Q: What surface of the target, alpha-ribazole phosphatase from Bacteroidota, does this 88-residue minibinder cover?

Target: MAIYFIRHTAPQIEKGICYGQSDIPLAATFDQEAVAIQRKIPGKIVLAYSSPLLRCRKLASILTGGQYVIDNRLLELNFGDWELMAWDQVPSQDLQAWMNDFVSQATPKGESYLNLFERTIDFWQSIEQLGKQENILVITHGGVIRAIQAYINSIPLEDSFSFKINYGHICKLSYGNNYWQHTDC

Starting binder: SLQREILELIEEVLDELDDFMRPAIMYILKFFAEAADDVDGERREEYRRERRDVAAFLERQRNFFEKSDNPKQPELYRLMKEFLERQQ

Co-folded model of the target and the binder:
């Protein structure tokens, strides 16, 4: 039995534009990406959870036939004032401050990566025991998957940015020998 | 030049980056694009601080650069370190 954390499929947005909790549409490749994901997960899923954003809900609906629960702890990082800005338009001093401590530094009117990590672990703890006995899907975002991988592998958050979490990435967590093991699909 | 090679590699790396690292790499791009012999006063001290911050970031994020599946990231890392050493 395993818990499958899945990053949504590609959004329709210009390269270099910041988005986190902004609700943006999906790219035209959605159907192809969804089919590829479906082939990599169990045929029967008992429980499913999704971020409330459209790009996650649409994938969750296809994968589960509409049988999923919305959970706000699964939202991507709130980038605050940077949302929908081109990254090259963010003031250099704000970028520098963030570069120097992007684990603990919140963006203006947004979240820090530590805030996202804390809500992700809170969610994990709410489903962990069920995941030992059932196959669970969690449709979410890159930041959340990065956080759960860092937690499960006991890696400091500042080192988690080396994880490559592509669109449609599947992080499989299986319980055995009294601990959770991470594999990518 | 070394500076030009760095700027070209940064652009190629940015095309494949996750959003979380883009702000840091964008700052580094601006730093290397504006790197020059400094002027007197506050600008010189500001540049030295910026250089220290970039150097510290590169050391903290060694694994991000060196363990990447994108072979341009380790190459970029080596070139940026070389550039900073030449300016000491």
């Amino acid at each position: 039995m395993a818990i499958y954390f899945i990053r949504h499929t590609a959004p329709q947005i210009e390269k270099g534009i910041c988005y986190g909790q902004s609700d943006i549409p999906l790219a035209a490749t959605f159907d192809q990406e969804a089919v590829a994901i479906q082939r990599k997960i169990p045929g029967k899923i008992v429980l499913a959870y999704s971020s409330p954003l459209l790009r996650c809900r649409k994938l969750a609906s296809i994968l589960t036939g509409g049988q999923y629960v919305i959970d706000n702890r699964l939202l991507e990082l709130n980038f605050g004032d940077w949302e929908l800005m081109a990254w090259d338009q963010v003031p250099s001093q704000d970028l520098q401050a963030w570069m120097n401590d992007f684990v603990s530094q919140a963006t203006p009117k947004g979240e820090s990566y530590l805030n996202l990590f804390e809500r992700t672990i809170d969610f994990w703890q709410s489903i962990e025991q069920l995941g030992k006995q059932e196959n669970i899907l969690v449709i979410t975002h890159g930041g959340v998957i990065r956080a759960i991988q860092a937690y499960i592998n006991s890696i400091p958050l500042e080192d988690s940015f080396s994880f490559k979490i592509n669109y449609g990435h599947i992080c499989k967590l299986s319980y055995g020998n009294n601990y959770w093991q991470h594999t990518d699909c | 030049s070394l500076q030009r090679e760095i700027l070209e590699l940064i652009e190629e790396v940015l095309d494949e980056l996750d959003d979380f690292m883009r702000p840091a790499i964008m700052y580094i791009l601006k730093f290397f694009a504006e790197a020059a012999d400094d002027v007197d006063g506050e600008r010189r001290e500001e540049y030295r601080r910026e250089r220290r911050d970039v150097a510290a970031f590169l050391e903290r994020q060694r694994n991000f650069f060196e363990k990447s599946d994108n072979p341009k990231q380790p190459e970029l890392y080596r070139l940026m370190k070389e550039f900073l050493e030449r300016q000491q």

A: It covers a largely nonpolar patch that includes the target's F79, W87, W98, M99, F102 and F161, mainly using its second and third helices. All structures and binding changes here are a model's predictions, not observations.

Q: What do M21Y and F57L do? The binder's M21 packs against the target's F102 and F161, and its F57 against M99 and F102.

A: The variant ranks far lower, with no reliable pose. Both substitutions reshape the packing around the target's F102, so either could be responsible.

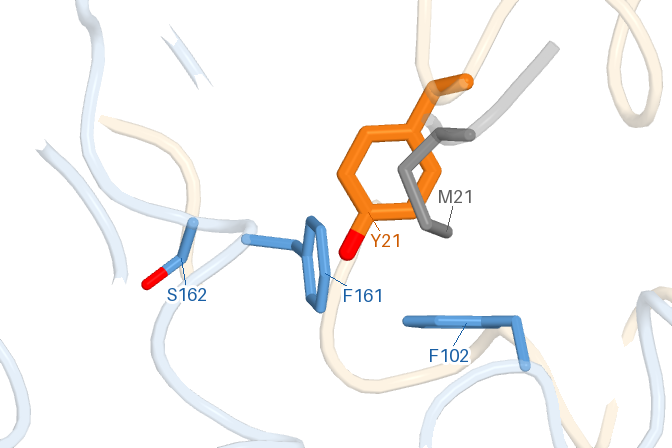
M21Y beside the target's F102 and F161, with the old side chain gray, the new one orange and target residues blue. Only one of the repeated predictions is pictured each time, with dashes for its possible hydrogen bonds; a bond that most other predictions lack is treated as absent in the text.

Q: And D19T? The binder's D19, in helix 2, only grazes the target's Y19 and W87.

A: It ranks higher and becomes the working design. T19 packs against the target's F79, while the binder's F20 gains a backbone hydrogen bond to W98 and its M26 reaches L95. An uncharged side chain probably suits these aromatic surroundings better.

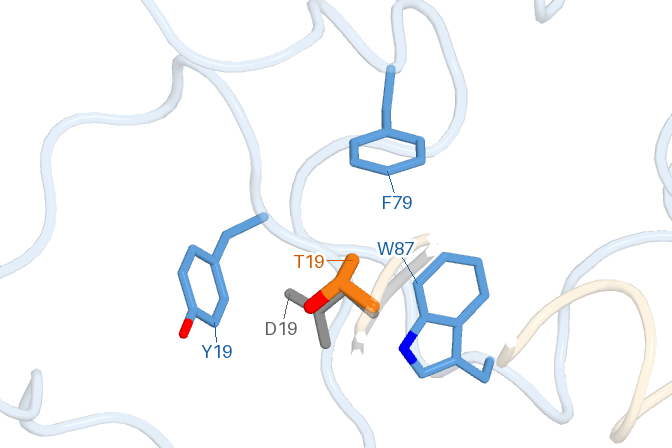
D19T with the target's Y19, F79 and W87.

Q: What about K30D with Q61I? The binder's K30 touches the target's L95 and hydrogen-bonds to the V90 backbone; its Q61 bonds to the E158 backbone.

A: This ranks far lower, and its placement is uncertain. Neither replacement can donate those hydrogen bonds, and aspartate may be repelled by the target's D88, but the effects cannot be separated.

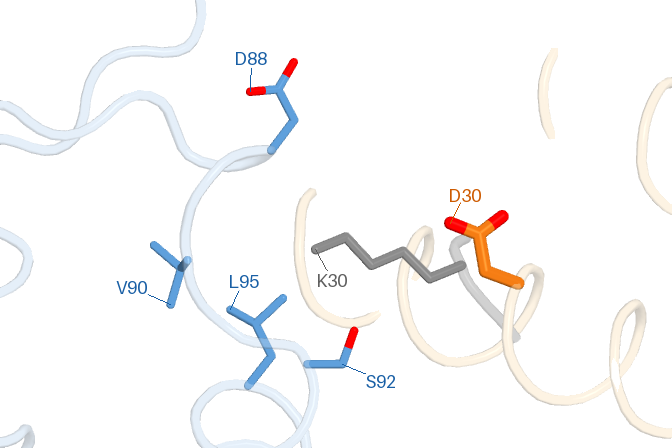
K30D, laid onto the earlier pose, near the target's D88, V90 and L95.

Q: How do T19W and M21I fare? T19 rests on the target's F79, and M21 on F102 and F161.

A: The ranking is essentially unchanged, so T19 and M21 stay. W19 hydrogen-bonds to the target's E76 and packs against E76, L77 and F79. However, the binder's F20 loses L77 and F79, and I21 keeps only F161, so gains and losses may cancel.

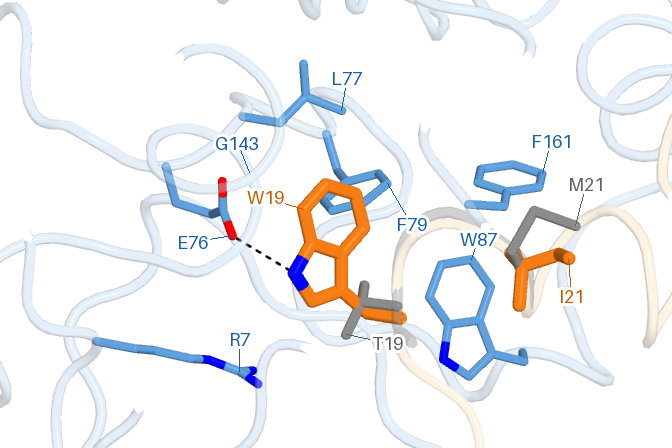
T19W and M21I with the target's E76, L77, F79 and F161.

Q: And Y27F with K30L? Y27 lies against the target's S92, L95, Q96 and M99, hydrogen-bonding to Q96, while K30 contacts V90 and L95.

A: The pair ranks higher and joins the working design. F27 keeps the same packing without the hydrogen bond, and L30 only brushes S92 and L95. The binder's D15 now reaches the target's K15, and its V54 reaches M99. The lost hydrogen bonds seem dispensable, though neither substitution can take the credit alone.

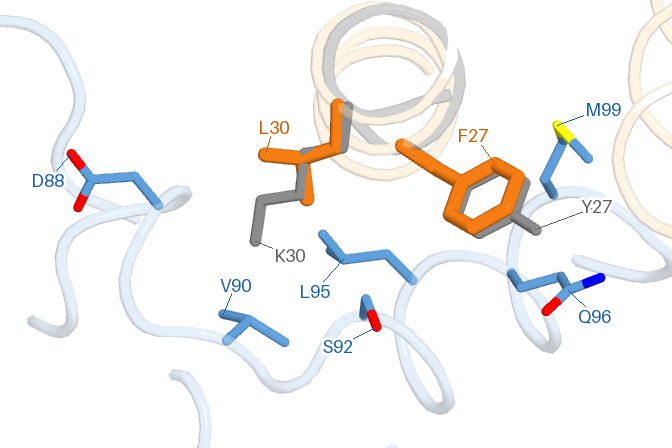
Y27F and K30L with the target's S92, L95, Q96 and M99.

Q: What happens with F57M and F64Y in helix 3? F57 sits on the target's M99 and F102, and F64 on F161.

A: The design ranks far lower and has no dependable pose. Methionine may pack less well than the flat ring, or the added hydroxyl may fit poorly beside F161.

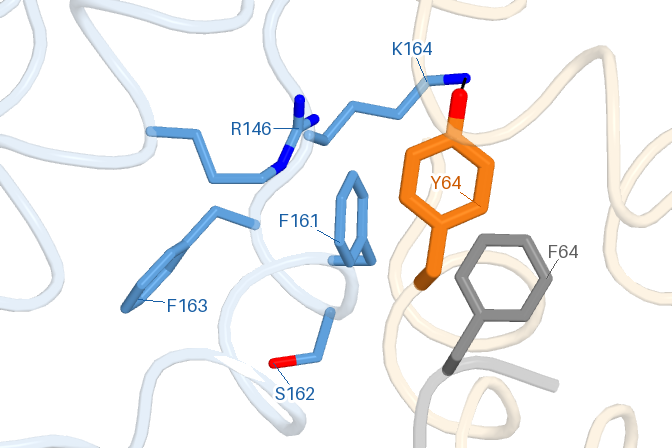
F64Y near the target's F161 and K164.

Q: And F20M with D53R? F20 nestles among the target's L77, F79, Y113, G143 and F161. D53, in helix 3, hydrogen-bonds to Q96 and N100.

A: This variant ranks lower. M20 keeps those neighbours except F79, but R53 makes only glancing contact, and the binder's R60 loses its bond to the target's M99 backbone. The missing hydrogen bonds are a plausible cause.

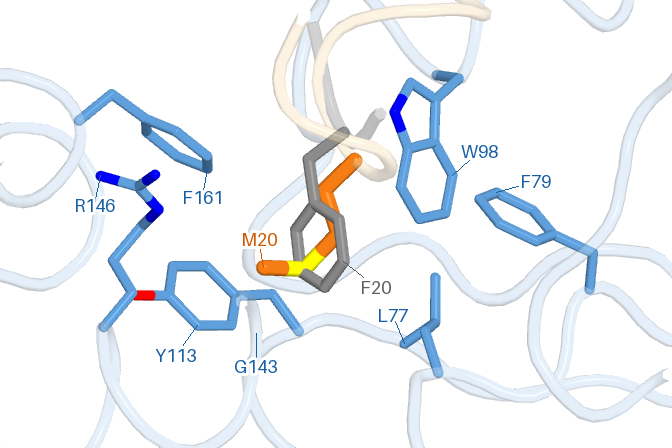
F20M among the target's L77, F79, Y113 and F161.

Q: What about F27E and D53I? F27 covers the target's S92, L95, Q96 and M99, and D53 bonds to Q96 and N100.

A: Together they rank far lower, leaving the pose unresolved. One puts a charge against nonpolar side chains and the other removes a partner for two amides, so both could hurt.

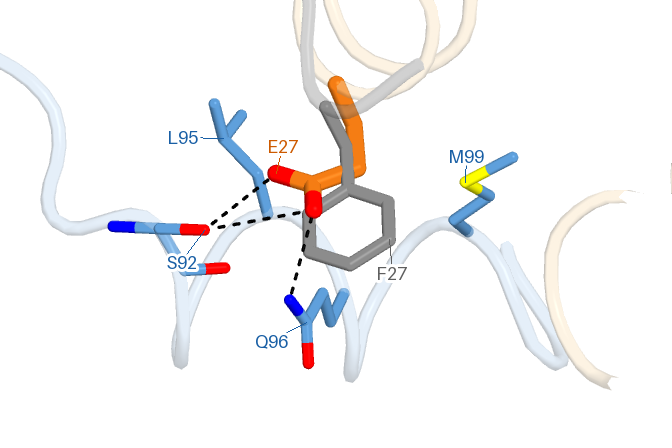
F27E with the target's L95, Q96 and M99.

Q: How about F20I and D53F, replacing the ring by the target's L77 and F79 and the aspartate bonded to Q96 and N100?

A: The result ranks far lower, and the binder shifts. I20 loses L77, F79 and the backbone bond to W98, while F53 lies against Q96 and M99 without hydrogen bonds. The binder's R22 and P23 also lose contacts with the target's tryptophans. New interactions, including a salt bridge from its E16 to the target's K164, apparently cannot compensate.

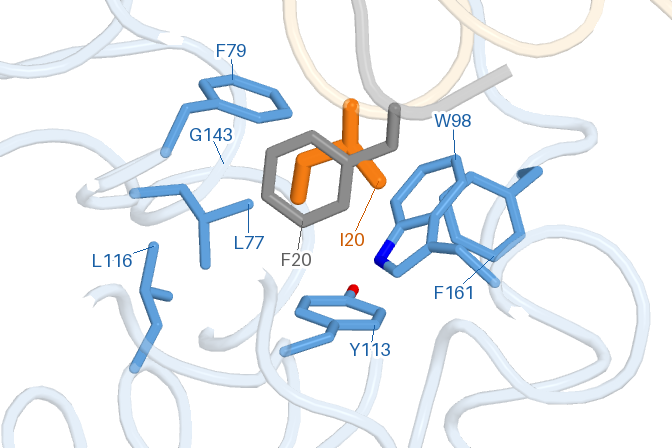
F20I with the target's L77, F79, Y113 and F161.

Q: And P23V with F64I? P23, in helix 2, sits among the target's W82, W87 and W98, while F64 touches F161.

A: That ranks far lower, with no convincing placement. Proline's compact ring often packs well against tryptophan, and valine may fit less neatly. Losing the aromatic ring at 64 could matter too.

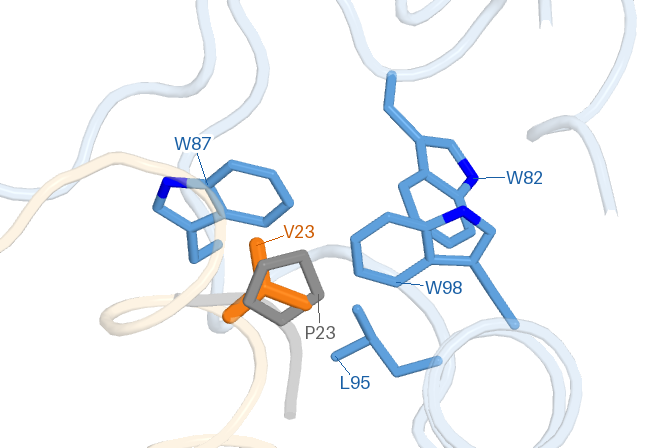
P23V among the target's W82, W87 and W98.

Q: What do A24G and F27Y do? Both original residues touch the target's M99, and F27 also meets S92, L95 and Q96.

A: They rank far lower, and the pose becomes unreliable. Earlier designs accommodated tyrosine at 27, so suspicion falls on glycine, which removes a methyl contact and tends to loosen helices. It is not tested alone, however.

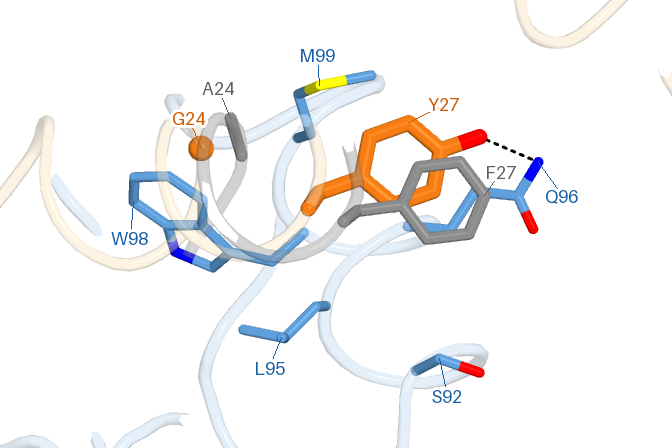
A24G and F27Y with the target's L95, Q96 and M99.

Q: And P23L with D69E? P23 contacts the target's tryptophans, and D69, in a binder loop, touches the target's K164.

A: The variant ranks far lower, without a clear pose. D69E keeps its charge, so a poor fit of leucine among the tryptophans seems the likelier cause.

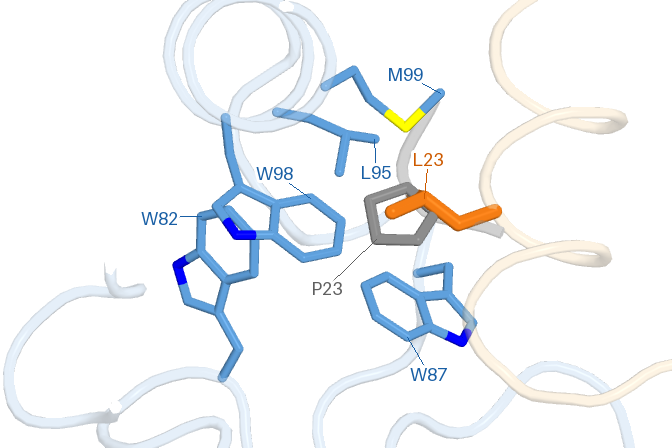
P23L with the target's W82, W87 and W98.

Q: What about F20M with F57M? F20 packs by the target's L77, F79 and F161, and F57 by M99 and F102.

A: This ranks far lower and cannot be placed with confidence. M20 held a pose alongside D53R, whereas every variant replacing F57 has lost it, which implicates 57 without proving it.

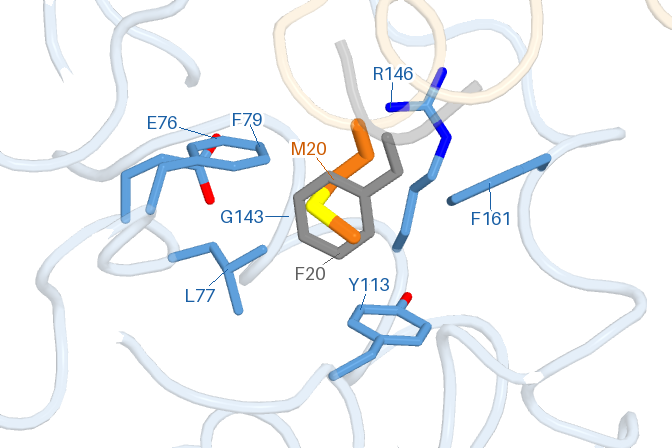
F20M with the target's L77, F79, G143 and F161.

Q: And M21S alone, where methionine lies against the target's F102 and F161?

A: It ranks far lower, and no trustworthy pose remains. Here the substitution is isolated. Small, polar serine probably leaves those rings uncovered, whereas nonpolar isoleucine was tolerated alongside T19W.

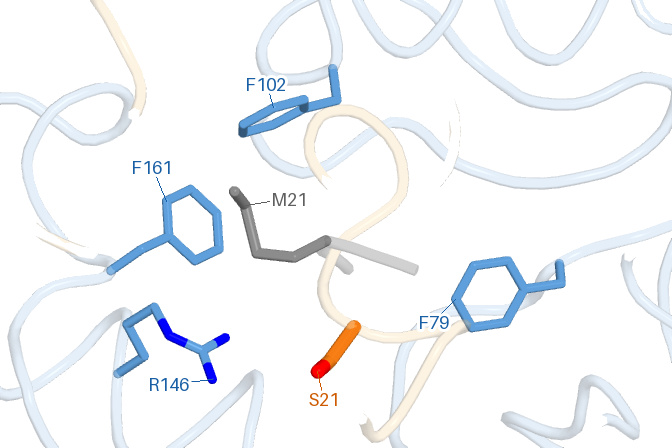
M21S, laid onto the earlier pose, near the target's F102 and F161.

Q: How do T19Q and F20M fare? T19 now touches the target's F79 and W87, and F20 touches L77, F79, Y113, G143 and F161.

A: They rank higher, and both enter the working design. Q19 hydrogen-bonds to the target's R7 and packs against its Y19 and F79. M20 trades F79 and G143 for packing on W98, keeping its backbone bond. Glutamine may be covering the ring that methionine leaves while adding a polar link, but their contributions are not separated.

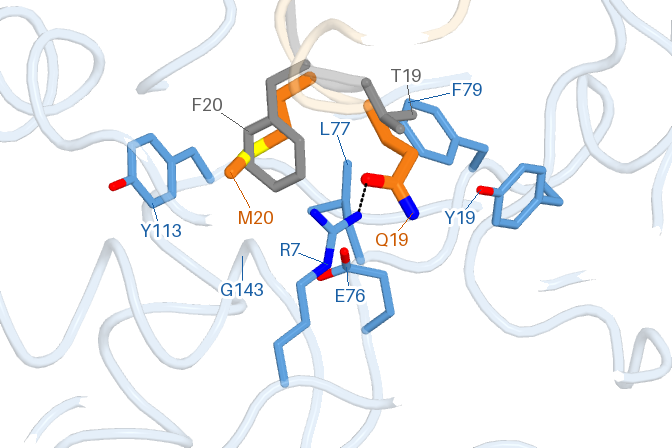
T19Q and F20M with the target's R7, Y19, F79 and Y113.

Q: And M20Y with F27S? M20 lies against the target's L77, W98, Y113 and F161, and F27 against S92, L95, Q96 and M99.

A: The combination ranks far lower. Y20 gains a hydrogen bond to E76 but no longer packs on W98, and S27 keeps only L95 and M99. The binder's D15 also loses the target's K15 and G16. Removing the ring at 27 may be costly, though tyrosine could also be unsettling its neighbours.

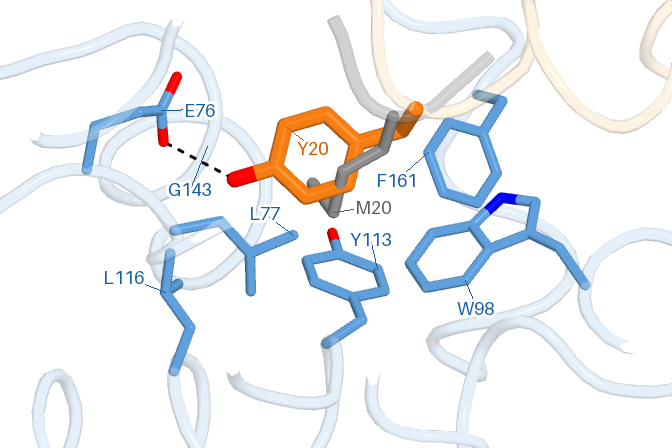
M20Y with the target's E76, L77, W98 and Y113.

Q: Which design is best overall?

A: The one carrying D19Q, F20M, Y27F and K30L. It ranks far higher than the start, with a confidently predicted interface.

Final binder: SLQREILELIEEVLDELDQMMRPAIMFILLFFAEAADDVDGERREEYRRERRDVAAFLERQRNFFEKSDNPKQPELYRLMKEFLERQQ

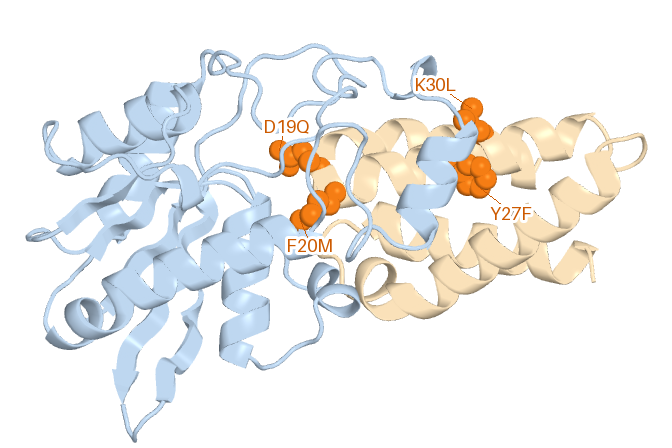
The final complex, with the target pale blue, the binder pale orange and side chains that differ from the start as orange spheres.

Q: What does this target want from a binder?

A: The predictions favor a nonpolar face on helix 2: methionine or phenylalanine at 20, a sizeable nonpolar residue at 21, proline at 23 among the target's tryptophans, and alanine at 24 and phenylalanine at 27 over its M99. In helix 3, they favor keeping F57 and F64.

Around that core, they favor an uncharged residue at 19, with glutamine reaching the target's R7. The best design also keeps the binder's D53 bonded to Q96 and N100, its D18 paired with R146, and its R60 and Q61 bonded to the target's backbone.

They argue against serine at 21 and, less firmly because those substitutions come in pairs, against glycine at 24, serine or glutamate at 27, aspartate at 30, and replacing P23, D53 or F57.